Researcher: The target is EchA12, a putative bacterial enoyl-CoA hydratase. The site spans helices and neighbouring loop residues.

Target sequence: MAFALHCDIRIAAEAARFGSVFIKAGFSSMDMGTSYLLPKIVGAGVARELMLTGRIIDADEAYRIKLVHEVVAADELLTAATTMARSIVDNNAYGVWQTKIGLNAALDAPSLRHAKEIENRTQILSGFTNNPAEAAKAHQEKRSPIWDPL

Starting nanobody: QVQLVESGGGLVQAGGSLRLSCAASGRTKYTKQMGWFRQAPGKEREFVAAIRLSDGSAYYADSVKGRFTISRDNAKNTVYLQMNSLKPEDTAVYYCAAFAGSYPGRYPDDAVYWGQGTQVTVSS

This is the structural model for those sequences.
Amino acid sequence: MAFALHCDIRIAAEAARFGSVFIKAGFSSMDMGTSYLLPKIVGAGVARELMLTGRIIDADEAYRIKLVHEVVAADELLTAATTMARSIVDNNAYGVWQTKIGLNAALDAPSLRHAKEIENRTQILSGFTNNPAEAAKAHQEKRSPIWDPL
Amino acid sequence: QVQLVESGGGLVQAGGSLRLSCAASGRTKYTKQMGWFRQAPGKEREFVAAIRLSDGSAYYADSVKGRFTISRDNAKNTVYLQMNSLKPEDTAVYYCAAFAGSYPGRYPDDAVYWGQGTQVTVSS
Repeated sequence: MAFALHCDIRIAAEAARFGSVFIKAGFSSMDMGTSYLLPKIVGAGVARELMLTGRIIDADEAYRIKLVHEVVAADELLTAATTMARSIVDNNAYGVWQTKIGLNAALDAPSLRHAKEIENRTQILSGFTNNPAEAAKAHQEKRSPIWDPL
Repeated sequence: QVQLVESGGGLVQAGGSLRLSCAASGRTKYTKQMGWFRQAPGKEREFVAAIRLSDGSAYYADSVKGRFTISRDNAKNTVYLQMNSLKPEDTAVYYCAAFAGSYPGRYPDDAVYWGQGTQVTVSS
């Protein structure tokens, strides 16, 4: 579980199981950033229950608590992940990169005002690429946009 | 394993309509999107339309938008493609597809199961 919490997106196969299992082995659930990441993903209440009990949940419960974004058949997992990834990479690469960095910074921001300073500067920088003009041109020409490379 | 069976193809005059059906059976618990591709002779298989089964969200190829409507009946595990204002360039074999996951799939490689195909022929 702990390693997967560092990913932006989680898709599970039907047989997947998740747990904070070190507490069952006589250690704590304080491992690999779990105490930081899990509450941000599933909420503090669910994170406390999972980390204090060490109980193992199935894929369907992981989906219900928003630990994973989807549950798919095991033989469909890589195709589902590739299709999800394509929904990201179809956007302009500069915008995707800056959204990921900016969101990570905003999640740790001390206030909305601080987060907005990062957000506004990031959006101004995106305006200096050719991508907004390409998006407008592609829309007018009824075609898919051709994004600048990084 | 998921099996897909198309029906409703045939010959129709330009300007006419057809309704295709695709029934899914087998292990459908994780089938979250279904849709249609078509292949004209000598051309590559191209995306037509797809629908997310959970909420009915649909998306279309630009060439069919406004003329074709995809819908679903979850009780029957069936999706439908209503094709209106048919043109000779719509002539193709139409394939039903099941996609992996819920994110929009537009390429043949996004499909994990295929039907046998049904011929649609639009004459002038």

Modeller: All structures and binding effects here are computed, not measured. Numbering runs sequentially along each chain, without an antibody scheme.

Initially, the binder's CDR1 forms salt bridges from R27 to target E14 and from K29 to target D60, while its K32 hydrogen-bonds to the backbone of target V71. CDR3 meets target E70 and the helical stretch from E76 to R86. Each candidate carries a binder replacement and is compared with the baseline, the best design so far.

Researcher: Would I regret ordering V112A?

Modeller: Probably; predicted binding gets worse. In CDR3, valine rests against target E76 and T79, whereas alanine reaches only E76. New hydrogen bonds from binder Y113 to target D75 and E76 apparently don't compensate.

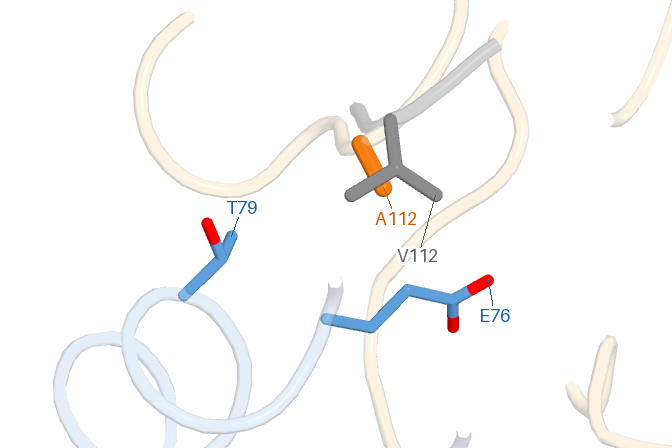
V112A beside target E76 and T79, with the old side chain gray, the new one orange and target residues blue. Throughout, dashed lines are the polar contacts of just the one model drawn; the description keeps to bonds found in a majority of the models.

Researcher: Does the S102Y candidate bind less well than the baseline?

Modeller: Yes, far less well in the prediction. This CDR3 serine hydrogen-bonds to target E70 through both backbone and side chain. Tyrosine yields no reliable binding arrangement, perhaps because its ring cannot fit so close.

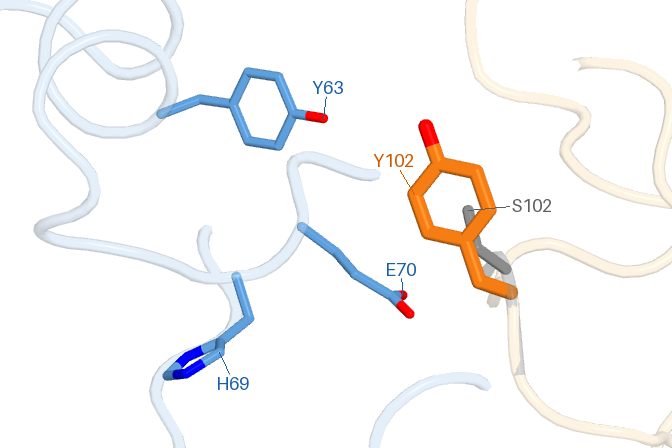
S102Y beside target Y63, H69 and E70.

Researcher: Predict the effect of G105M on complex formation.

Modeller: It is predicted to be favoured, so G105M joins the baseline. The CDR3 glycine only grazes target T83, and methionine makes no lasting target contact. Elsewhere, binder F99 gains packing against target T79, A80 and T83, while binder A100 leaves T79 and A80, and binder Y30 leaves target A73. The benefit may come from a reshaped loop.

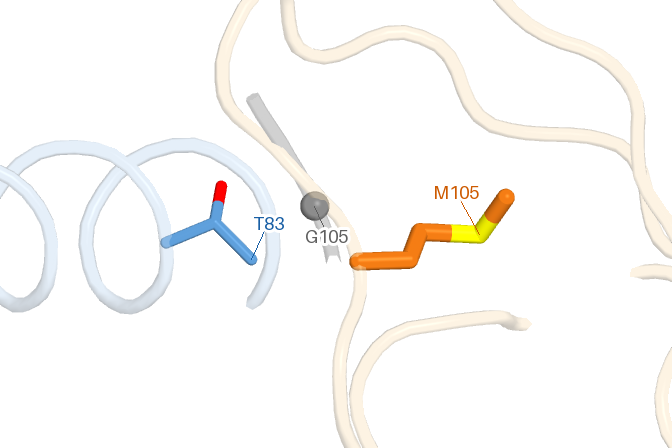
G105M beside target T83.

Researcher: If Y107L were built, would it beat the baseline?

Modeller: Probably not; it is expected to fall far short. The CDR3 tyrosine lies against target R86, and with leucine the binder cannot be placed confidently. A flat ring likely suits arginine better than a branched side chain does.

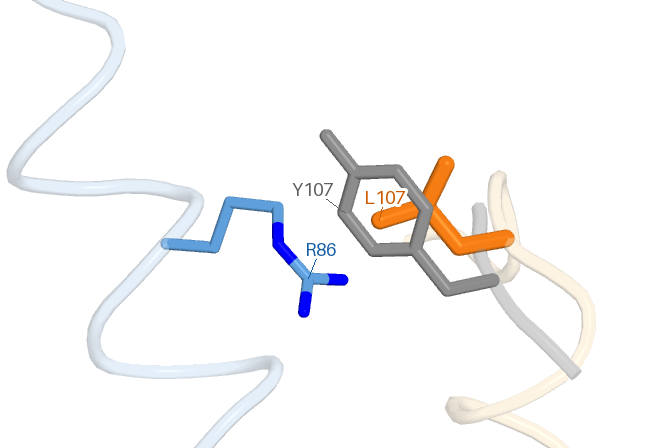
Y107L beside target R86.

Researcher: I'm curious whether D110E holds the target more firmly.

Modeller: No, much less firmly, as modelled. This CDR3 aspartate touches target T83 and forms a salt bridge with R86. Glutamate keeps the charge yet gives no dependable complex, suggesting that length matters.

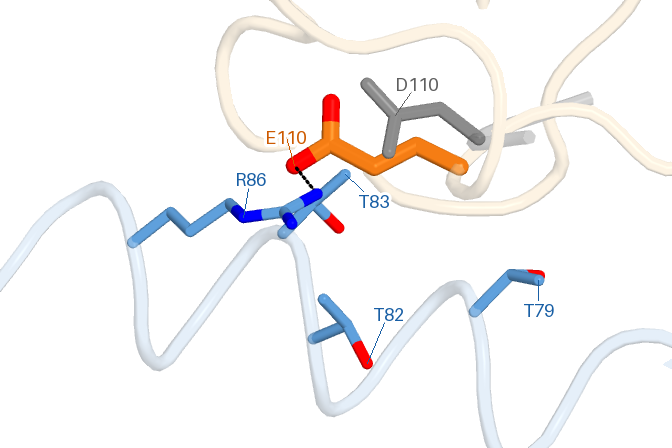
D110E beside target T79, T82, T83 and R86.

Researcher: Is Y30F a replacement I'd regret?

Modeller: Probably; computed binding gets much worse. In CDR1, tyrosine sits against target E14, V71 and V72. Removing its hydroxyl leaves the binding arrangement uncertain, which those packing contacts alone don't explain.

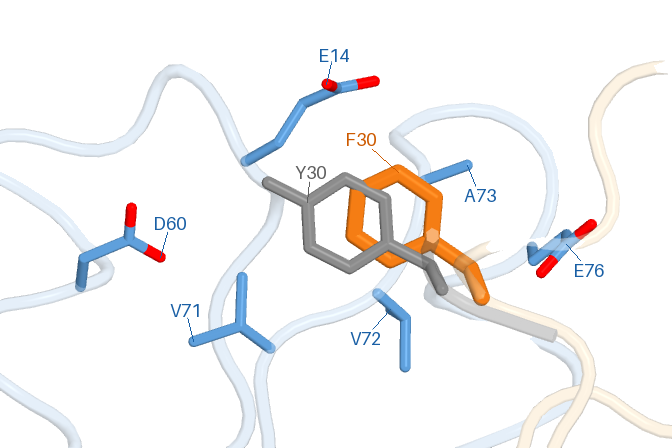
Y30F beside target E14, D60, V71 and V72.

Researcher: Does Y30H bind less well than the baseline?

Modeller: Yes, far less well by prediction, with no convincing placement. Histidine's smaller, more polar ring may be a poor substitute for tyrosine against target V71 and V72.

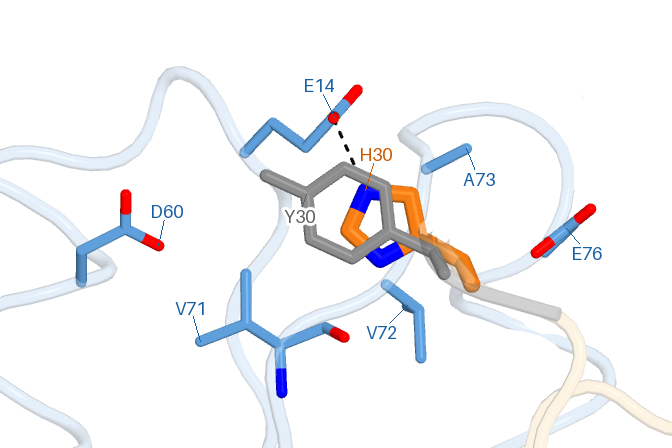
Y30H beside target E14, D60, V71 and V72.

Researcher: What does Y103S do to complex formation?

Modeller: It is predicted to be strongly disfavoured. In this baseline, the CDR3 tyrosine hydrogen-bonds to target H69 and covers T83, M84 and S87. Serine retains only T83 and seems too short to span that helical surface.

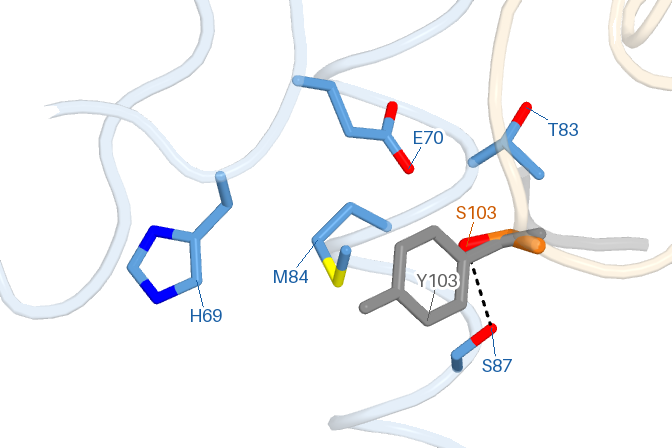
Y103S beside target H69, T83, M84 and S87.

Researcher: Assuming F99I were made, would it outdo the baseline?

Modeller: Probably not; its modelled binding falls far short. The CDR3 phenylalanine lies across target T79, A80 and T83, while isoleucine produces no trustworthy complex. Both are hydrophobic, so the ring's breadth may be what counts.

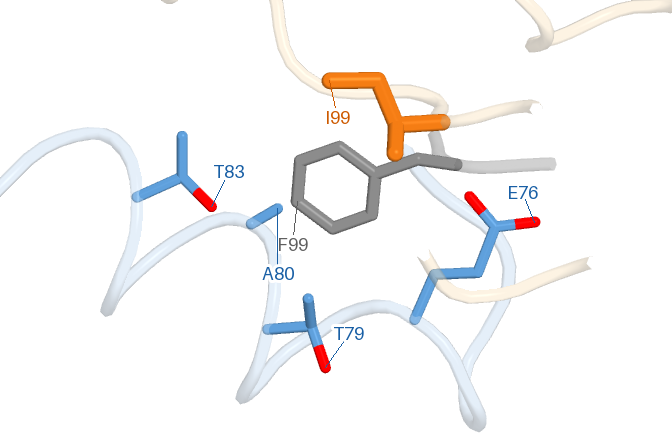
F99I beside target T79, A80 and T83.

Researcher: Does A100G leave the target bound more firmly?

Modeller: Yes, more firmly in the prediction, and it is carried forward with G105M. This CDR3 position gives up packing against target V72 and E76 but keeps its backbone hydrogen bond to E76. Binder Y30 also gains a hydrogen bond to target D60. Losing the methyl group may let the loops settle more comfortably.

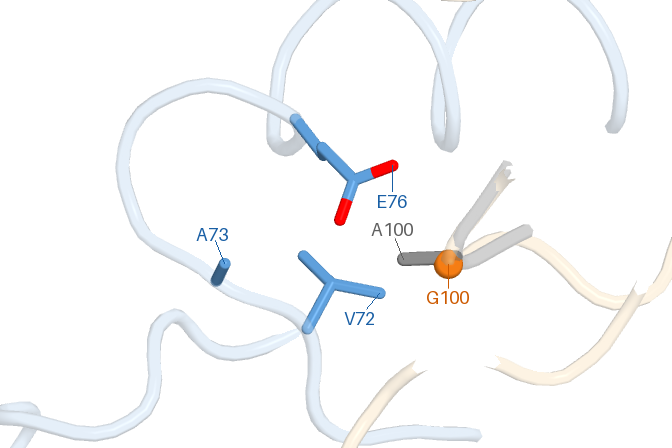
A100G beside target V72, A73 and E76.

Researcher: Would I regret choosing Y103M?

Modeller: Probably; predicted binding gets worse. Methionine touches target T83, M84 and S87 just as tyrosine does, so its partners don't explain the drop. A flexible chain may cover them less effectively than a rigid ring.

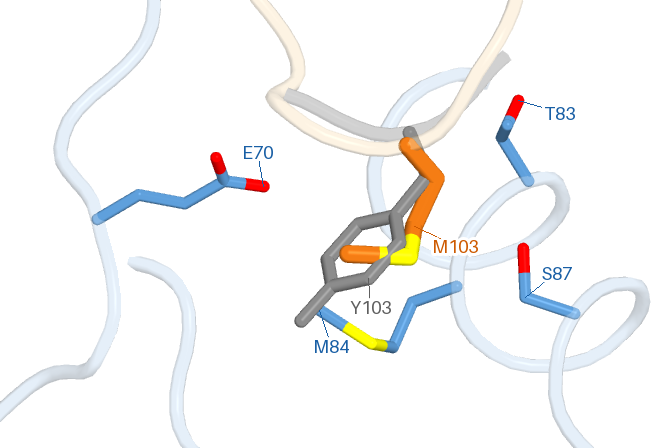
Y103M beside target T83, M84 and S87.

Researcher: Is G100K a weaker binder than the baseline?

Modeller: Yes, much weaker as computed. Glycine hydrogen-bonds through its backbone to target E76, whereas lysine gives no credible placement. Despite the acidic neighbour, there may be too little room for a long, positive side chain.

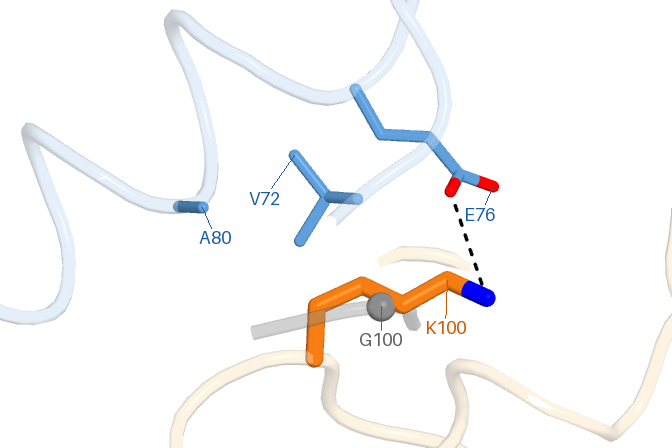
G100K beside target V72, E76 and A80.

Researcher: Predict how P104D affects complex formation.

Modeller: It is expected to be heavily disfavoured. This CDR3 proline only brushes target T83, R86 and S87, yet aspartate leaves the complex ill-defined. Such light contact doesn't account for that; proline may be holding the loop's shape.

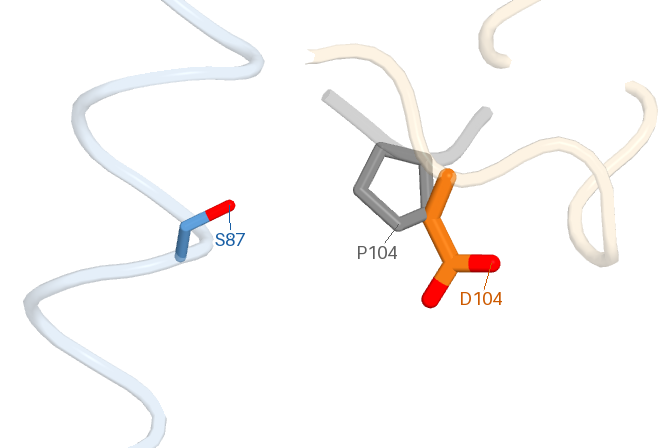
P104D beside target S87.

Researcher: Would a D110W candidate beat the baseline?

Modeller: Probably not; predicted binding falls far short, without a reliable arrangement. Tryptophan cannot reproduce aspartate's salt bridge to target R86, and its bulk may crowd target T83.

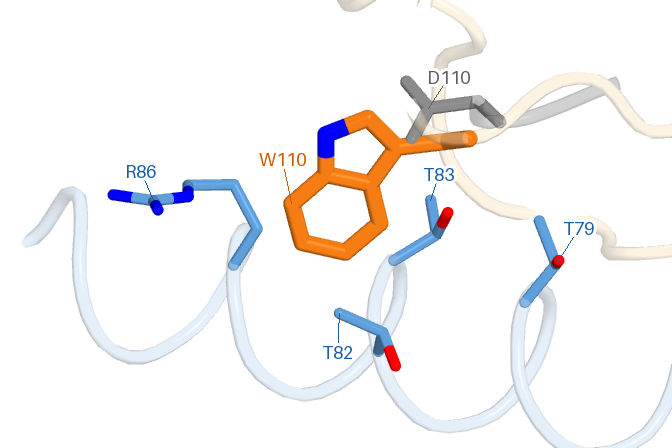
D110W beside target T79, T82, T83 and R86.

Researcher: I wonder whether D110H gives a firmer hold.

Modeller: No, the modelled hold is far weaker and the placement uncertain. Histidine also lacks the negative charge that pairs with target R86. Taken with glutamate and tryptophan, this suggests the position needs both charge and compactness.

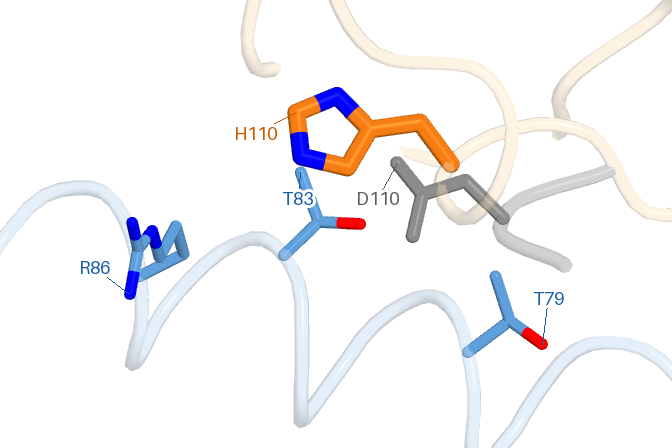
D110H beside target T79, T83 and R86.

Researcher: Is G101T something I'd regret ordering?

Modeller: Probably; computed binding gets much worse. The CDR3 glycine skims target E70, V72 and A80. Threonine hydrogen-bonds to E70 and presses against A80 and T83, but binder F99 loses its packing on target T79, A80 and T83. The new contacts seem to displace more valuable ones.

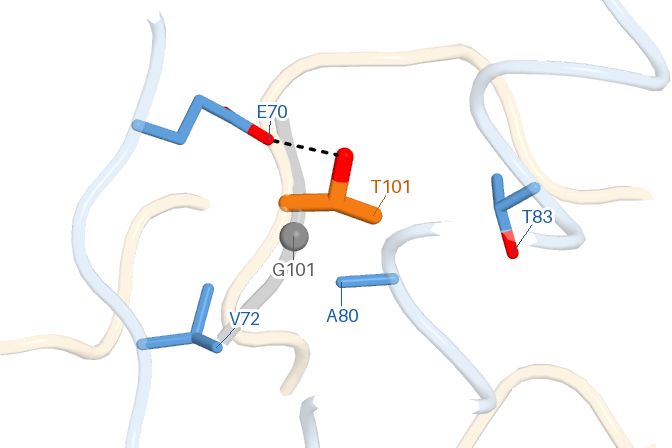
G101T beside target E70, V72, A80 and T83.

Researcher: With A100G now in the baseline, does Y30H bind less well?

Modeller: Yes, less well by prediction. Histidine here keeps contact with target E14, V71 and V72 and hydrogen-bonds to the V71 backbone. It lacks tyrosine's hydrogen bond to target D60, possibly because its reach is shorter.

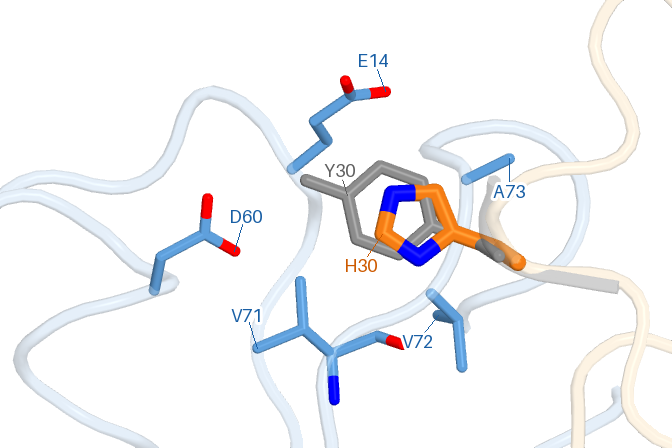
Y30H beside target E14, D60, V71, V72 and A73.

Researcher: What is the outlook for complex formation with Y103N?

Modeller: It is predicted to be strongly disfavoured. Asparagine still meets target T83, M84 and S87, and adds a hydrogen bond to S87. However, binder D110 loses contact with T83, and binder R106 parts from target R86, shedding both packing and a like-charge encounter. As with serine and methionine, the missing aromatic surface is a plausible cause.

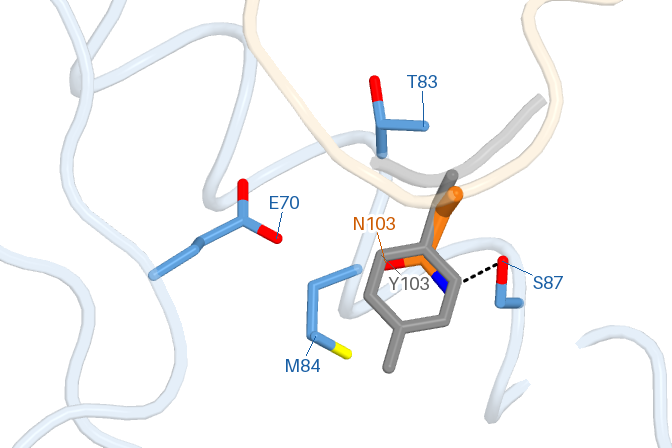
Y103N beside target T83, M84 and S87.

Researcher: Which design comes out best overall?

Modeller: G105M/A100G, which is predicted to bind far better than the starting nanobody, with moderate confidence in its modelled interface.

Final sequence: QVQLVESGGGLVQAGGSLRLSCAASGRTKYTKQMGWFRQAPGKEREFVAAIRLSDGSAYYADSVKGRFTISRDNAKNTVYLQMNSLKPEDTAVYYCAAFGGSYPMRYPDDAVYWGQGTQVTVSS

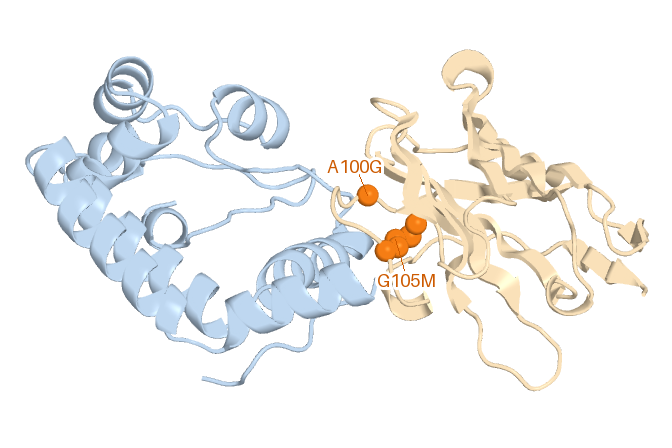
The whole final complex, with the target pale blue, the binder pale orange and the G105M/A100G replacements as orange spheres.

Researcher: What does this target want from a binder?

Modeller: The predictions favour aromatic rings along the target helix: binder F99 over T79, A80 and T83, binder Y103 over T83, M84 and S87, and binder Y107 against R86. In CDR1 they favour Y30, which covers target E14, V71 and V72 and reaches D60.

Polar contacts appear to need a close fit, with binder S102 at target E70 and a short, acidic D110 at target R86. Binder R27, K29 and R106 pair with target E14, D60 and D90 respectively, though no replacement tests them. Within CDR3, the predictions also favour G100, G101, P104, V112 and M105, the last apparently acting indirectly.

They argue against replacing the aromatic residues, enlarging binder positions 100 to 102, or changing the length or charge of D110. An added hydrogen bond is no assurance of better predicted binding when existing packing is lost along with it.